Designing a minibinder against a four-helix bundle protein

The target was a four-helix bundle protein from the PVC group of bacteria, possibly one domain of a larger chain.

Target sequence: MLAEKIERIEDLAVYQTFRKLADEVEKVSREYGLSYRWLRNQTLQASESACAHLTDSAYVEFTSGFLKALYRSRSEARGTMTHLASARDADLLKGGDSLIGRYENAVAELGRLIRHVEEAIELRSMSTRSLHLKKDEKHGATTAAVHHGQAWALPVQA

Its site ran along a helix from Glu109 to Lys134, where hydrophobic residues such as Leu113, Leu123 and Leu131 lay among charged ones. Alongside were the N-terminal stretch from Ile6 to Ala13 and a loop carrying Glu61 and Phe62. The binder, 74 residues long, met this surface mainly through its first two helices.

Starting binder: SEAQIIQFVVRQTAKQFVREHIEAGITDPAEIARSAVEFYRRLKGKRKEIPAAERRRIVALFGREAREAVAASQ

Backbone model:
């Protein structure tokens, strides 16, 4: 393997895109005006929370809790898209369709991360079960159902 | 990119695999790395040997994670 450049979730393109989009939301929402400060605040809260849930993964084990943080990030990103659609429909947002589309693409990328994490956690849970079986091995303990994992493989350096 | 996602997920999996072995009382990094190779072989569902290059990558990744985890416990 070449240099290990991907160690934290912040190293992933999906996080960097969420961060960039949240910064753009802050900039474009400045123009909403005082009558729509409430919508700006909701949009900023959702866009920042989407980033925060991704980085919260650094503080949890690579288990179901990690996956739940990813689900929360996705939910907040979709909430941001809903708020942006409201702003667009109220004529507050120039280029709103483009910004919403970029969020949708980023959410799709998060979906790919989520699928890989789901598969990895499932496969590892099978290994943990095997580890316990080795510690408690006795006659007749071998009939437990075992998922045959799909092609989990080490990355090939591109 | 998908390659970045896979690299991240594999590394996080290695860290958690090591943690679970240490919790089970297995603290020798070489033993943990051998367990990782055995686990990978079982996932392939065959007695076929893992290609030597792939085996070395598995040993390097999981061995490194195991050594780091043991050092952090000092």
């Amino acid at each position: 393997m070449l240099a290990e450049k991907i160690e934290r979730i912040e190293d992933l393109a999906v996080y960097q895109t969420f961060r960039k989009l949240a910064d753009e939301v802050e900039k474009v929402s400045r123009e909403y005006g005082l009558s729509y400060r409430w919508l700006r605040n909701q949009t900023l809260q959702a866009s920042e929370s989407a980033c925060a849930h991704l980085t919260d993964s650094a503080y949890v084990e690579f288990t179901s809790g990690f996956l739940k943080a990813l689900y929360r990030s996705r939910s907040e990103a979709r909430g941001t898209m809903t708020h942006l659609a409201s702003a667009r429909d109220a004529d507050l947002l120039k280029g709103g369709d483009s910004l919403i589309g970029r969020y949708e693409n980023a959410v799709a990328e998060l979906g790919r991360l989520i699928r890989h994490v789901e598969e990895a956690i499932e496969l590892r849970s099978m290994s943990t079960r095997s580890l316990h079986l080795k510690k408690d091995e006795k006659h007749g303990a071998t009939t437990a159902a075992v998922h045959h994992g799909q092609a989990w493989a080490l990355p090939v350096q591109a | 990119s998908e390659a970045q996602i896979i690299q991240f997920v594999v590394r996080q999996t290695a860290k958690q695999f090591v943690r679970e072995h240490i919790e089970a009382g297995i603290t020798d990094p070489a033993e943990i790395a051998r367990s990782a190779v055995e686990f990978y072989r079982r996932l392939k569902g065959k007695r076929k040997e893992i290609p030597a290059a792939e085996r070395r990558r598995i040993v390097a990744l999981f061995g490194r994670e195991a050594r780091e985890a043991v050092a952090a416990s000092q």

All structures and binding changes described here came from computational prediction, and none was observed in an experiment. Each mutant was built on the best design so far, the current lead, and compared with it. Substitutions always refer to the binder.

1. The first mutant combined F8L, R11Q and Q16E, all in helix 1, and predicted binding was essentially unchanged. Binder Phe8 had packed against target residues Ile6 to Ile9, Leu12 and Phe66, whereas leucine only grazed Phe62. Gln11 gave up a salt bridge to target Glu7, while Glu16 traded hydrogen bonds with the target loop for a salt bridge to Arg124. That bridge and new packing in a shifted pose may have offset the losses. The starting design remained the lead.

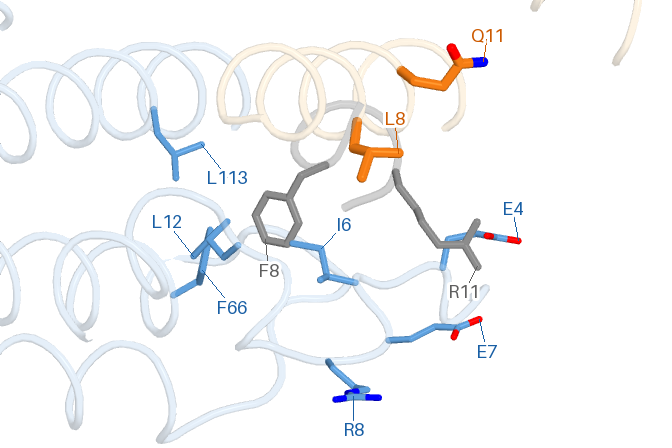
F8L and R11Q near target Ile6, Glu7, Leu12 and Phe66, with old side chains gray, new ones orange and target residues blue. In every panel, a dashed line is a polar contact in that particular model; only those that persist from model to model count as bonds in the text.

2. With I5M, R19K and F39H, the design ranked worse. Met5 kept isoleucine's packing on target Arg112, Leu113 and His116 and added Glu109, and Lys19 preserved the salt bridge to target Glu61. In helix 2, however, His39 retained only target Ser127, losing Leu123, and the pose moved. A smaller, more polar ring may have covered that leucine poorly, though the substitutions were not tested separately.

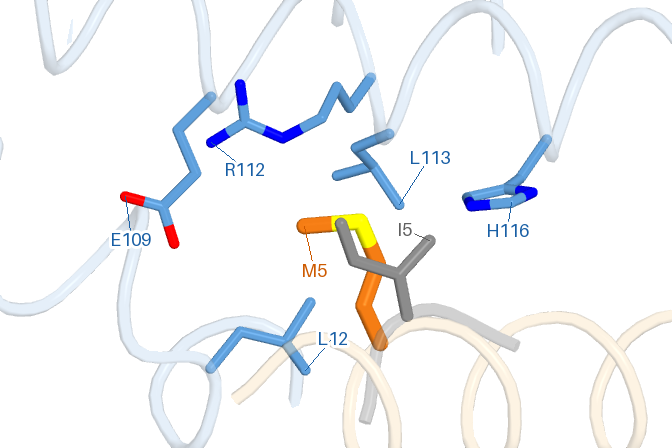
I5M beside target Glu109, Arg112, Leu113 and His116.

3. E2D, E20Q and I26L together were predicted to weaken binding. The pose shifted, and Asp2 exchanged a hydrogen bond to target His116 for a salt bridge to Arg112. Loop residue 26 stayed at the fringe, near target Leu131. Neutral Gln20, in helix 1, hydrogen-bonded to target Ser127 and Thr128 but lost glutamate's salt bridge to Arg124, a plausible source of the decline.

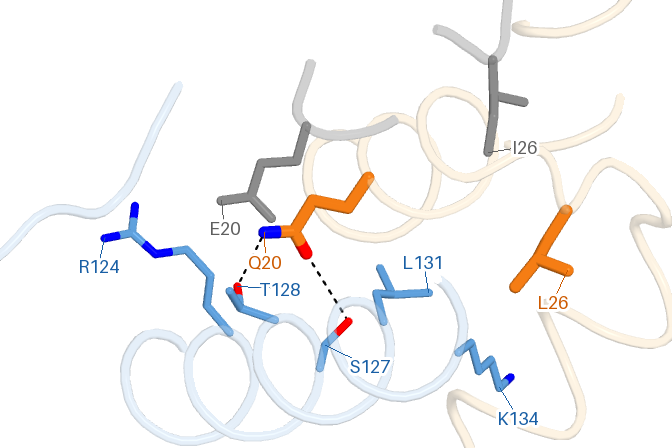
E20Q and I26L with target Arg124, Ser127, Thr128, Leu131 and Lys134.

4. Next came R19K, R42L and R57Q, which left predicted binding about where it was. Lys19 again paired with target Glu61. Leu42, in helix 2, removed a positive charge from near target Lys134 but found no steady partner, and Gln57, in helix 3, lost a marginal touch on target Pro155. Since R19K was tolerated here, it seemed a less likely cause of the decline in mutant 2. The lead did not change.

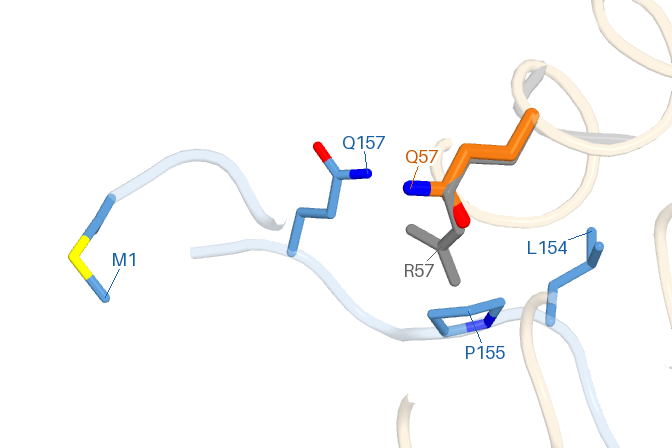
R57Q near target Leu154, Pro155 and Gln157.

5. S1H, I6F and L61I were expected to hurt binding severely. At the binder's N-terminus, His1 packed on target Ala13 and Glu109, which serine had only brushed. Position 61, in helix 3, had no steady contact in either form. Binder Ile6 had rested on target His116, but Phe6 lay instead against the target's C-terminal residues Trp152 to Pro155. Leaving the helix may have been costly, although the contacts did not clearly account for so large a drop.

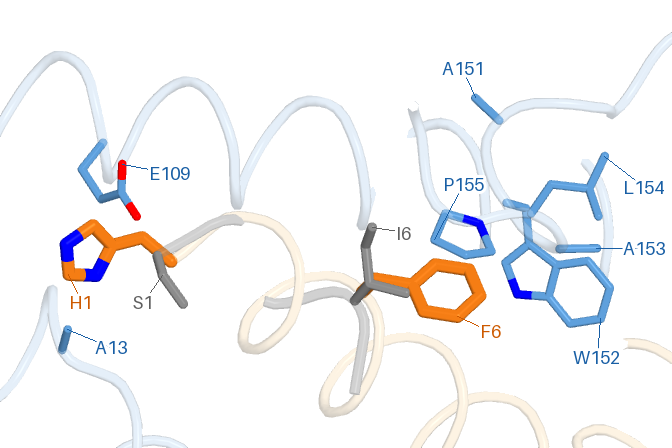
I6F and S1H with target Ala13, Glu109 and Trp152 to Pro155.

6. The mutant carrying Q4E, V9F and I26M ranked far worse. No reliable bound arrangement emerged, so its contacts could not be read. In the lead, binder Gln4 had packed on target Ile6, and Val9 had sat between target Phe62 and His116. A phenyl ring might have been too bulky for a space that suited valine, but the other substitutions could not be excluded.

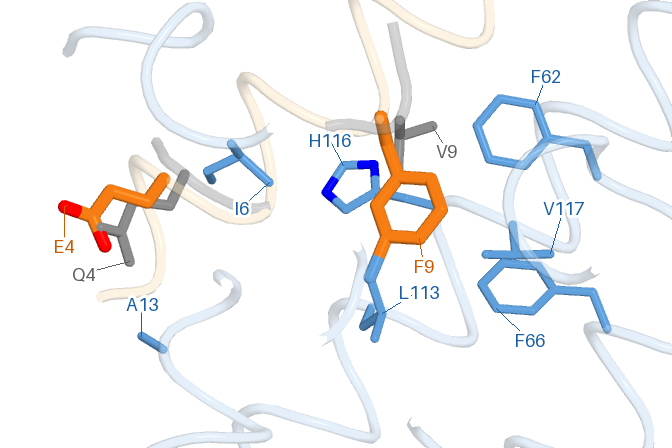
V9F and Q4E with target Ile6, Phe62, Leu113 and His116.

7. Pairing I5R with R19E sharply reduced predicted binding. Arg5 left the patch formed by target Arg112, Leu113 and His116, reaching Asp11 to Ala13 and forming a salt bridge with Glu109 as the pose shifted. Glu19 lost its hold on target Glu61, which would tend to repel it. The new ion pair apparently could not make up for the hydrophobic packing and the charge pairing given up.

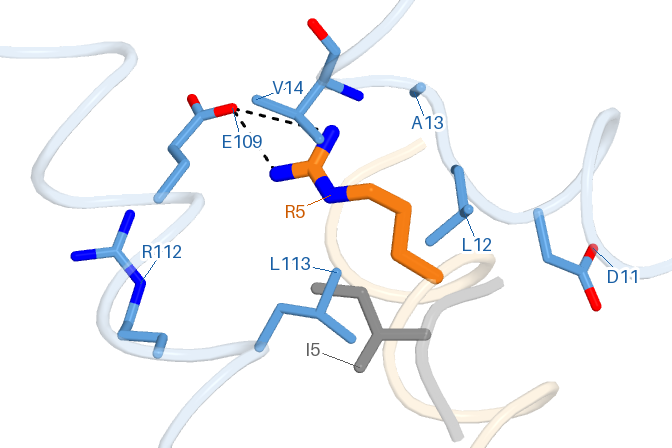
I5R among target Asp11, Leu12, Ala13, Glu109, Arg112 and Leu113.

8. Q12Y, R19E and Y40F gave a design that ranked far below the lead, and the complex could not be modelled with confidence. Binder Gln12, in helix 1, had hydrogen-bonded to the backbone of target Glu7 and packed on Phe62, a role a rigid aromatic ring might fill badly. Tyr40, in helix 2, had made no steady contact. The recurrence of R19E also cast suspicion on an acid facing target Glu61.

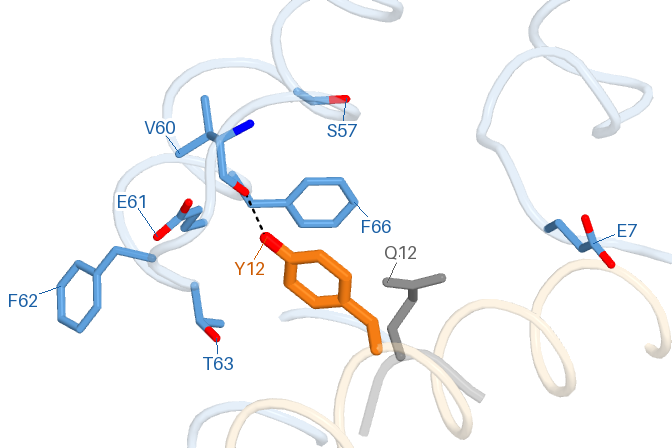
Q12Y near target Glu7, Val60, Glu61 and Phe62.

9. E20Y with F39Q was predicted to weaken binding greatly. Tyr20 still packed on target Arg124, but without the salt bridge or the hydrogen bond to Thr128. Gln39 lost target Leu123 and scarcely reached Ser127. This echoed mutants 2 and 3, suggesting that the charge at position 20, the hydrophobic ring at 39, or both mattered.

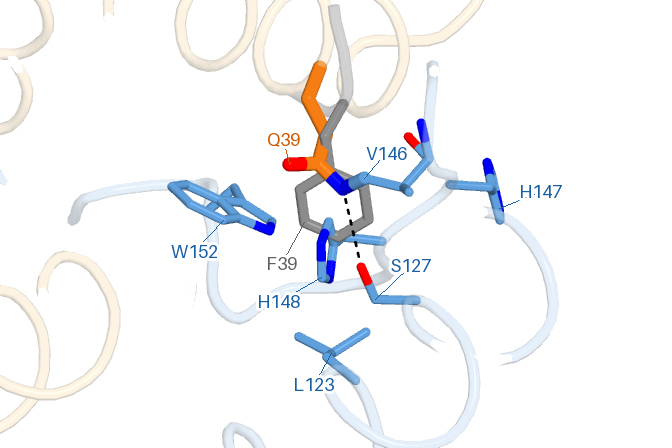
F39Q near target Leu123 and Ser127.

10. E20D, A30D and R42Q improved predicted binding, and this mutant became the current lead. The shorter Asp20 kept the salt bridge to target Arg124 and the packing on Thr128. Asp30, in helix 2, made no steady contact, and Gln42 removed the like charge near target Lys134. That relief may have contributed, though R42L had brought no net gain in mutant 4. Binder Ile5 gained packing on target Glu109, while Arg19 lost its bridge to Glu61, which therefore appeared dispensable.

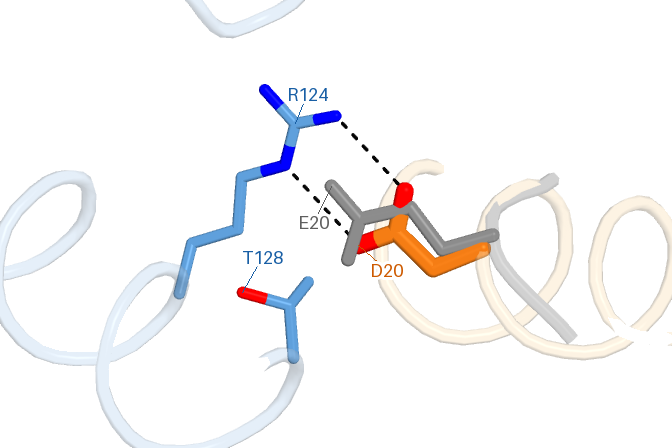
E20D beside target Arg124 and Thr128.

11. Introducing D20K and Y40H into the new lead lowered predicted binding steeply. Lys20 lost target Arg124 and Thr128 and only skimmed Leu131, as might be expected of a positive charge facing arginine. His40 lacked the packing on target Trp152 that tyrosine had made in this lead. Binder Arg19 regained its bridge to target Glu61, evidently without rescuing the design.

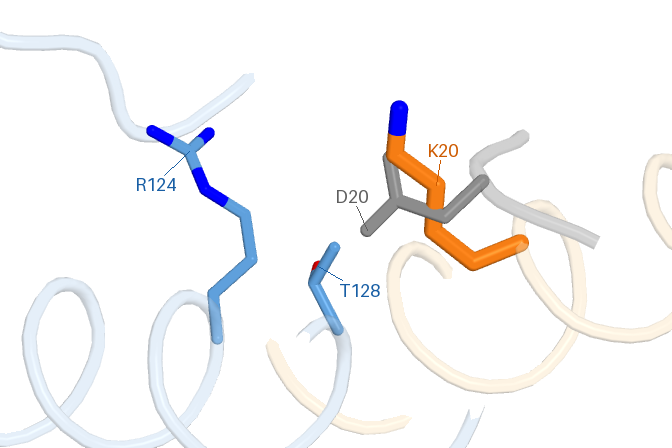
D20K with target Arg124 and Thr128.

12. Q12R and A60E were expected to help binding, and both were carried forward. Arg12 kept glutamine's packing on target Phe62 and its hydrogen bond to the Glu7 backbone, and added another to the Val60 backbone. A long, flexible hydrogen-bond donor plausibly suited these carbonyls better than the tyrosine tried earlier. Glu60, in helix 3, had no steady contact. The pose also shifted, bringing binder Phe8 from target Phe66 onto Phe62, so the gain could not be assigned to one bond.

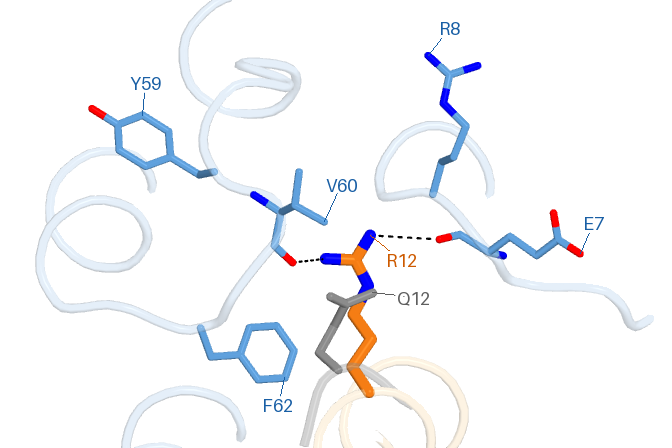
Q12R among target Glu7, Arg8, Tyr59, Val60 and Phe62.

13. The combination of I6K, V10M and Q42R ranked better and took over as lead. Lys6 packed on target His116 as isoleucine had, and Met10, also in helix 1, made no steady contact. Arg42 restored the original residue, which now rested on target Met126, just as glutamine had in the preceding lead. Binder Gln16 gained packing on target Glu61, but such small differences left the improvement largely unexplained.

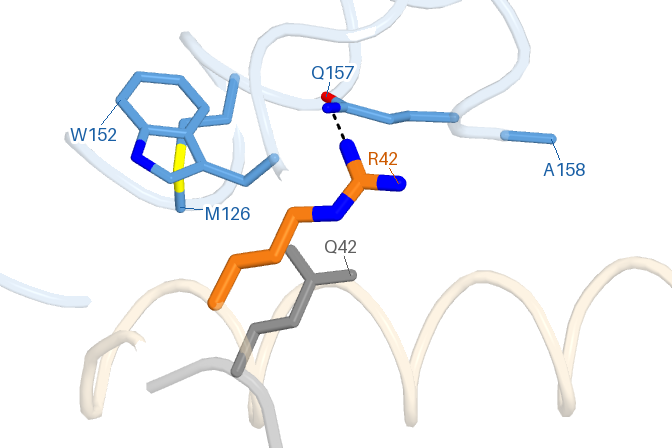
Q42R near target Met126, Trp152 and Gln157.

14. With H21R and E31R, predicted binding was much reduced. Arg21, in helix 1, kept histidine's packing on target Leu131 and even added a hydrogen bond to Ser127. Arg31, in helix 2, lost glutamate's faint contact with target Lys134, and farther away binder Glu2 lost a salt bridge to target Arg115. Extra positive charge near this basic stretch of the target may have been unfavorable, but the local contacts alone did not explain the size of the loss.

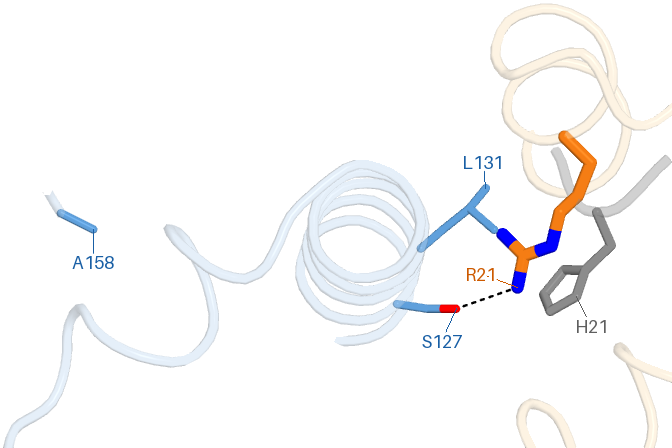
H21R beside target Ser127 and Leu131.

15. T13V, A24V and F39W were predicted to weaken binding markedly. In helix 1, Val13 remained only lightly engaged, and Val24 packed on target Leu131 as alanine had. Phe39 had by now spanned target Leu123, Met126, Ser127 and Ser130, yet the larger Trp39 held only Leu123. Binder Phe17 lost its own contact with that leucine, suggesting that the indole fitted poorly and disturbed its neighbors.

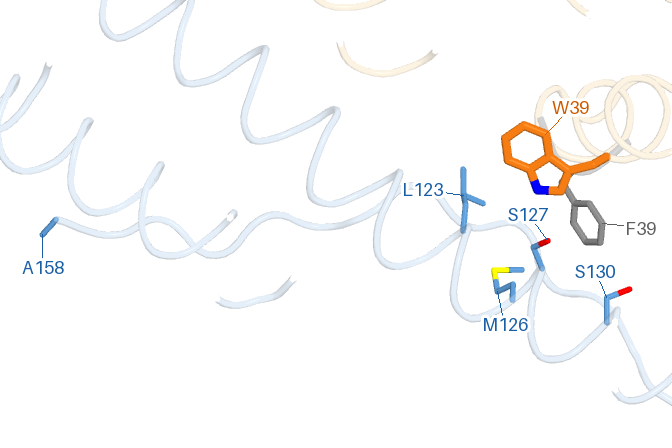
F39W with target Leu123, Met126, Ser127 and Ser130.

16. A mutant with F39D, R42K and L43F, all in helix 2, ranked worse. Lys42 still packed on target Met126, and Phe43 matched leucine's contacts with target Glu119, Glu122, Leu123 and Met126. Asp39 hydrogen-bonded to target Ser127 but lost Leu123 and Ser130, and binder Phe17 and Tyr40 also parted from Leu123. Poorer burial of that leucine was a reasonable explanation, and the lead stood.

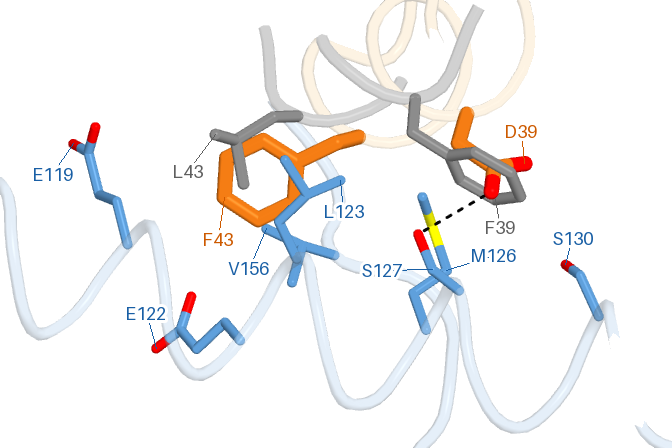
L43F and F39D with target Glu119, Glu122, Leu123, Met126 and Ser127.

The best design overall was mutant 13, which ranked far better than the start and had a confidently predicted interface. It carried I6K, V10M, Q12R, E20D, A30D and A60E, with position 42 back at arginine.

Final binder: SEAQIKQFVMRRTAKQFVRDHIEAGITDPDEIARSAVEFYRRLKGKRKEIPAAERRRIVELFGREAREAVAASQ

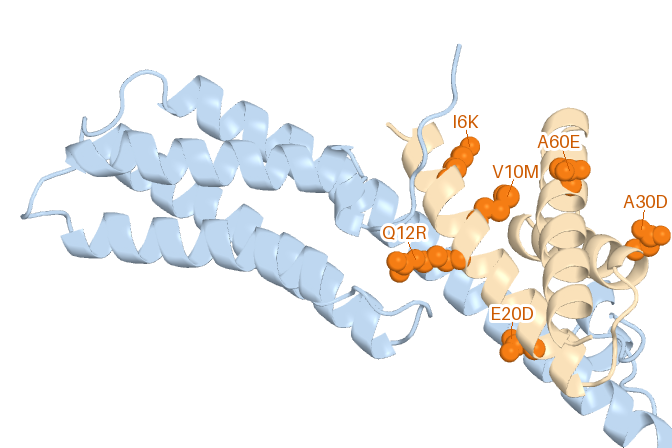
The final complex, with the target pale blue, the binder pale orange and side chains differing from the start as orange spheres.

Because substitutions always came in groups, the preferences drawn from them were inferences. The predictions favored a hydrophobic core in helix 1, with Ile5 on target Leu113 and His116, a small Val9 between Phe62 and His116, and Phe8 against the target's N-terminal stretch, although leucine was tolerated there in one combination. Farther along, they favored covering target Leu123 with binder Phe17, Phe39 and Leu43, and Leu131 with His21 and Ala24. Every mutant that replaced Phe39, whether with a polar residue or with tryptophan, ranked worse.

Among polar residues, the predictions favored an acid at binder position 20 facing target Arg124, a long hydrogen-bond donor such as arginine at 12 beside the target loop, and arginine or lysine at 19 near Glu61. They argued against an aromatic ring at 6, 9 or 12, arginine at 5, an acid at 19, a neutral or positive residue at 20, and added positive charge at 21 and 31 together.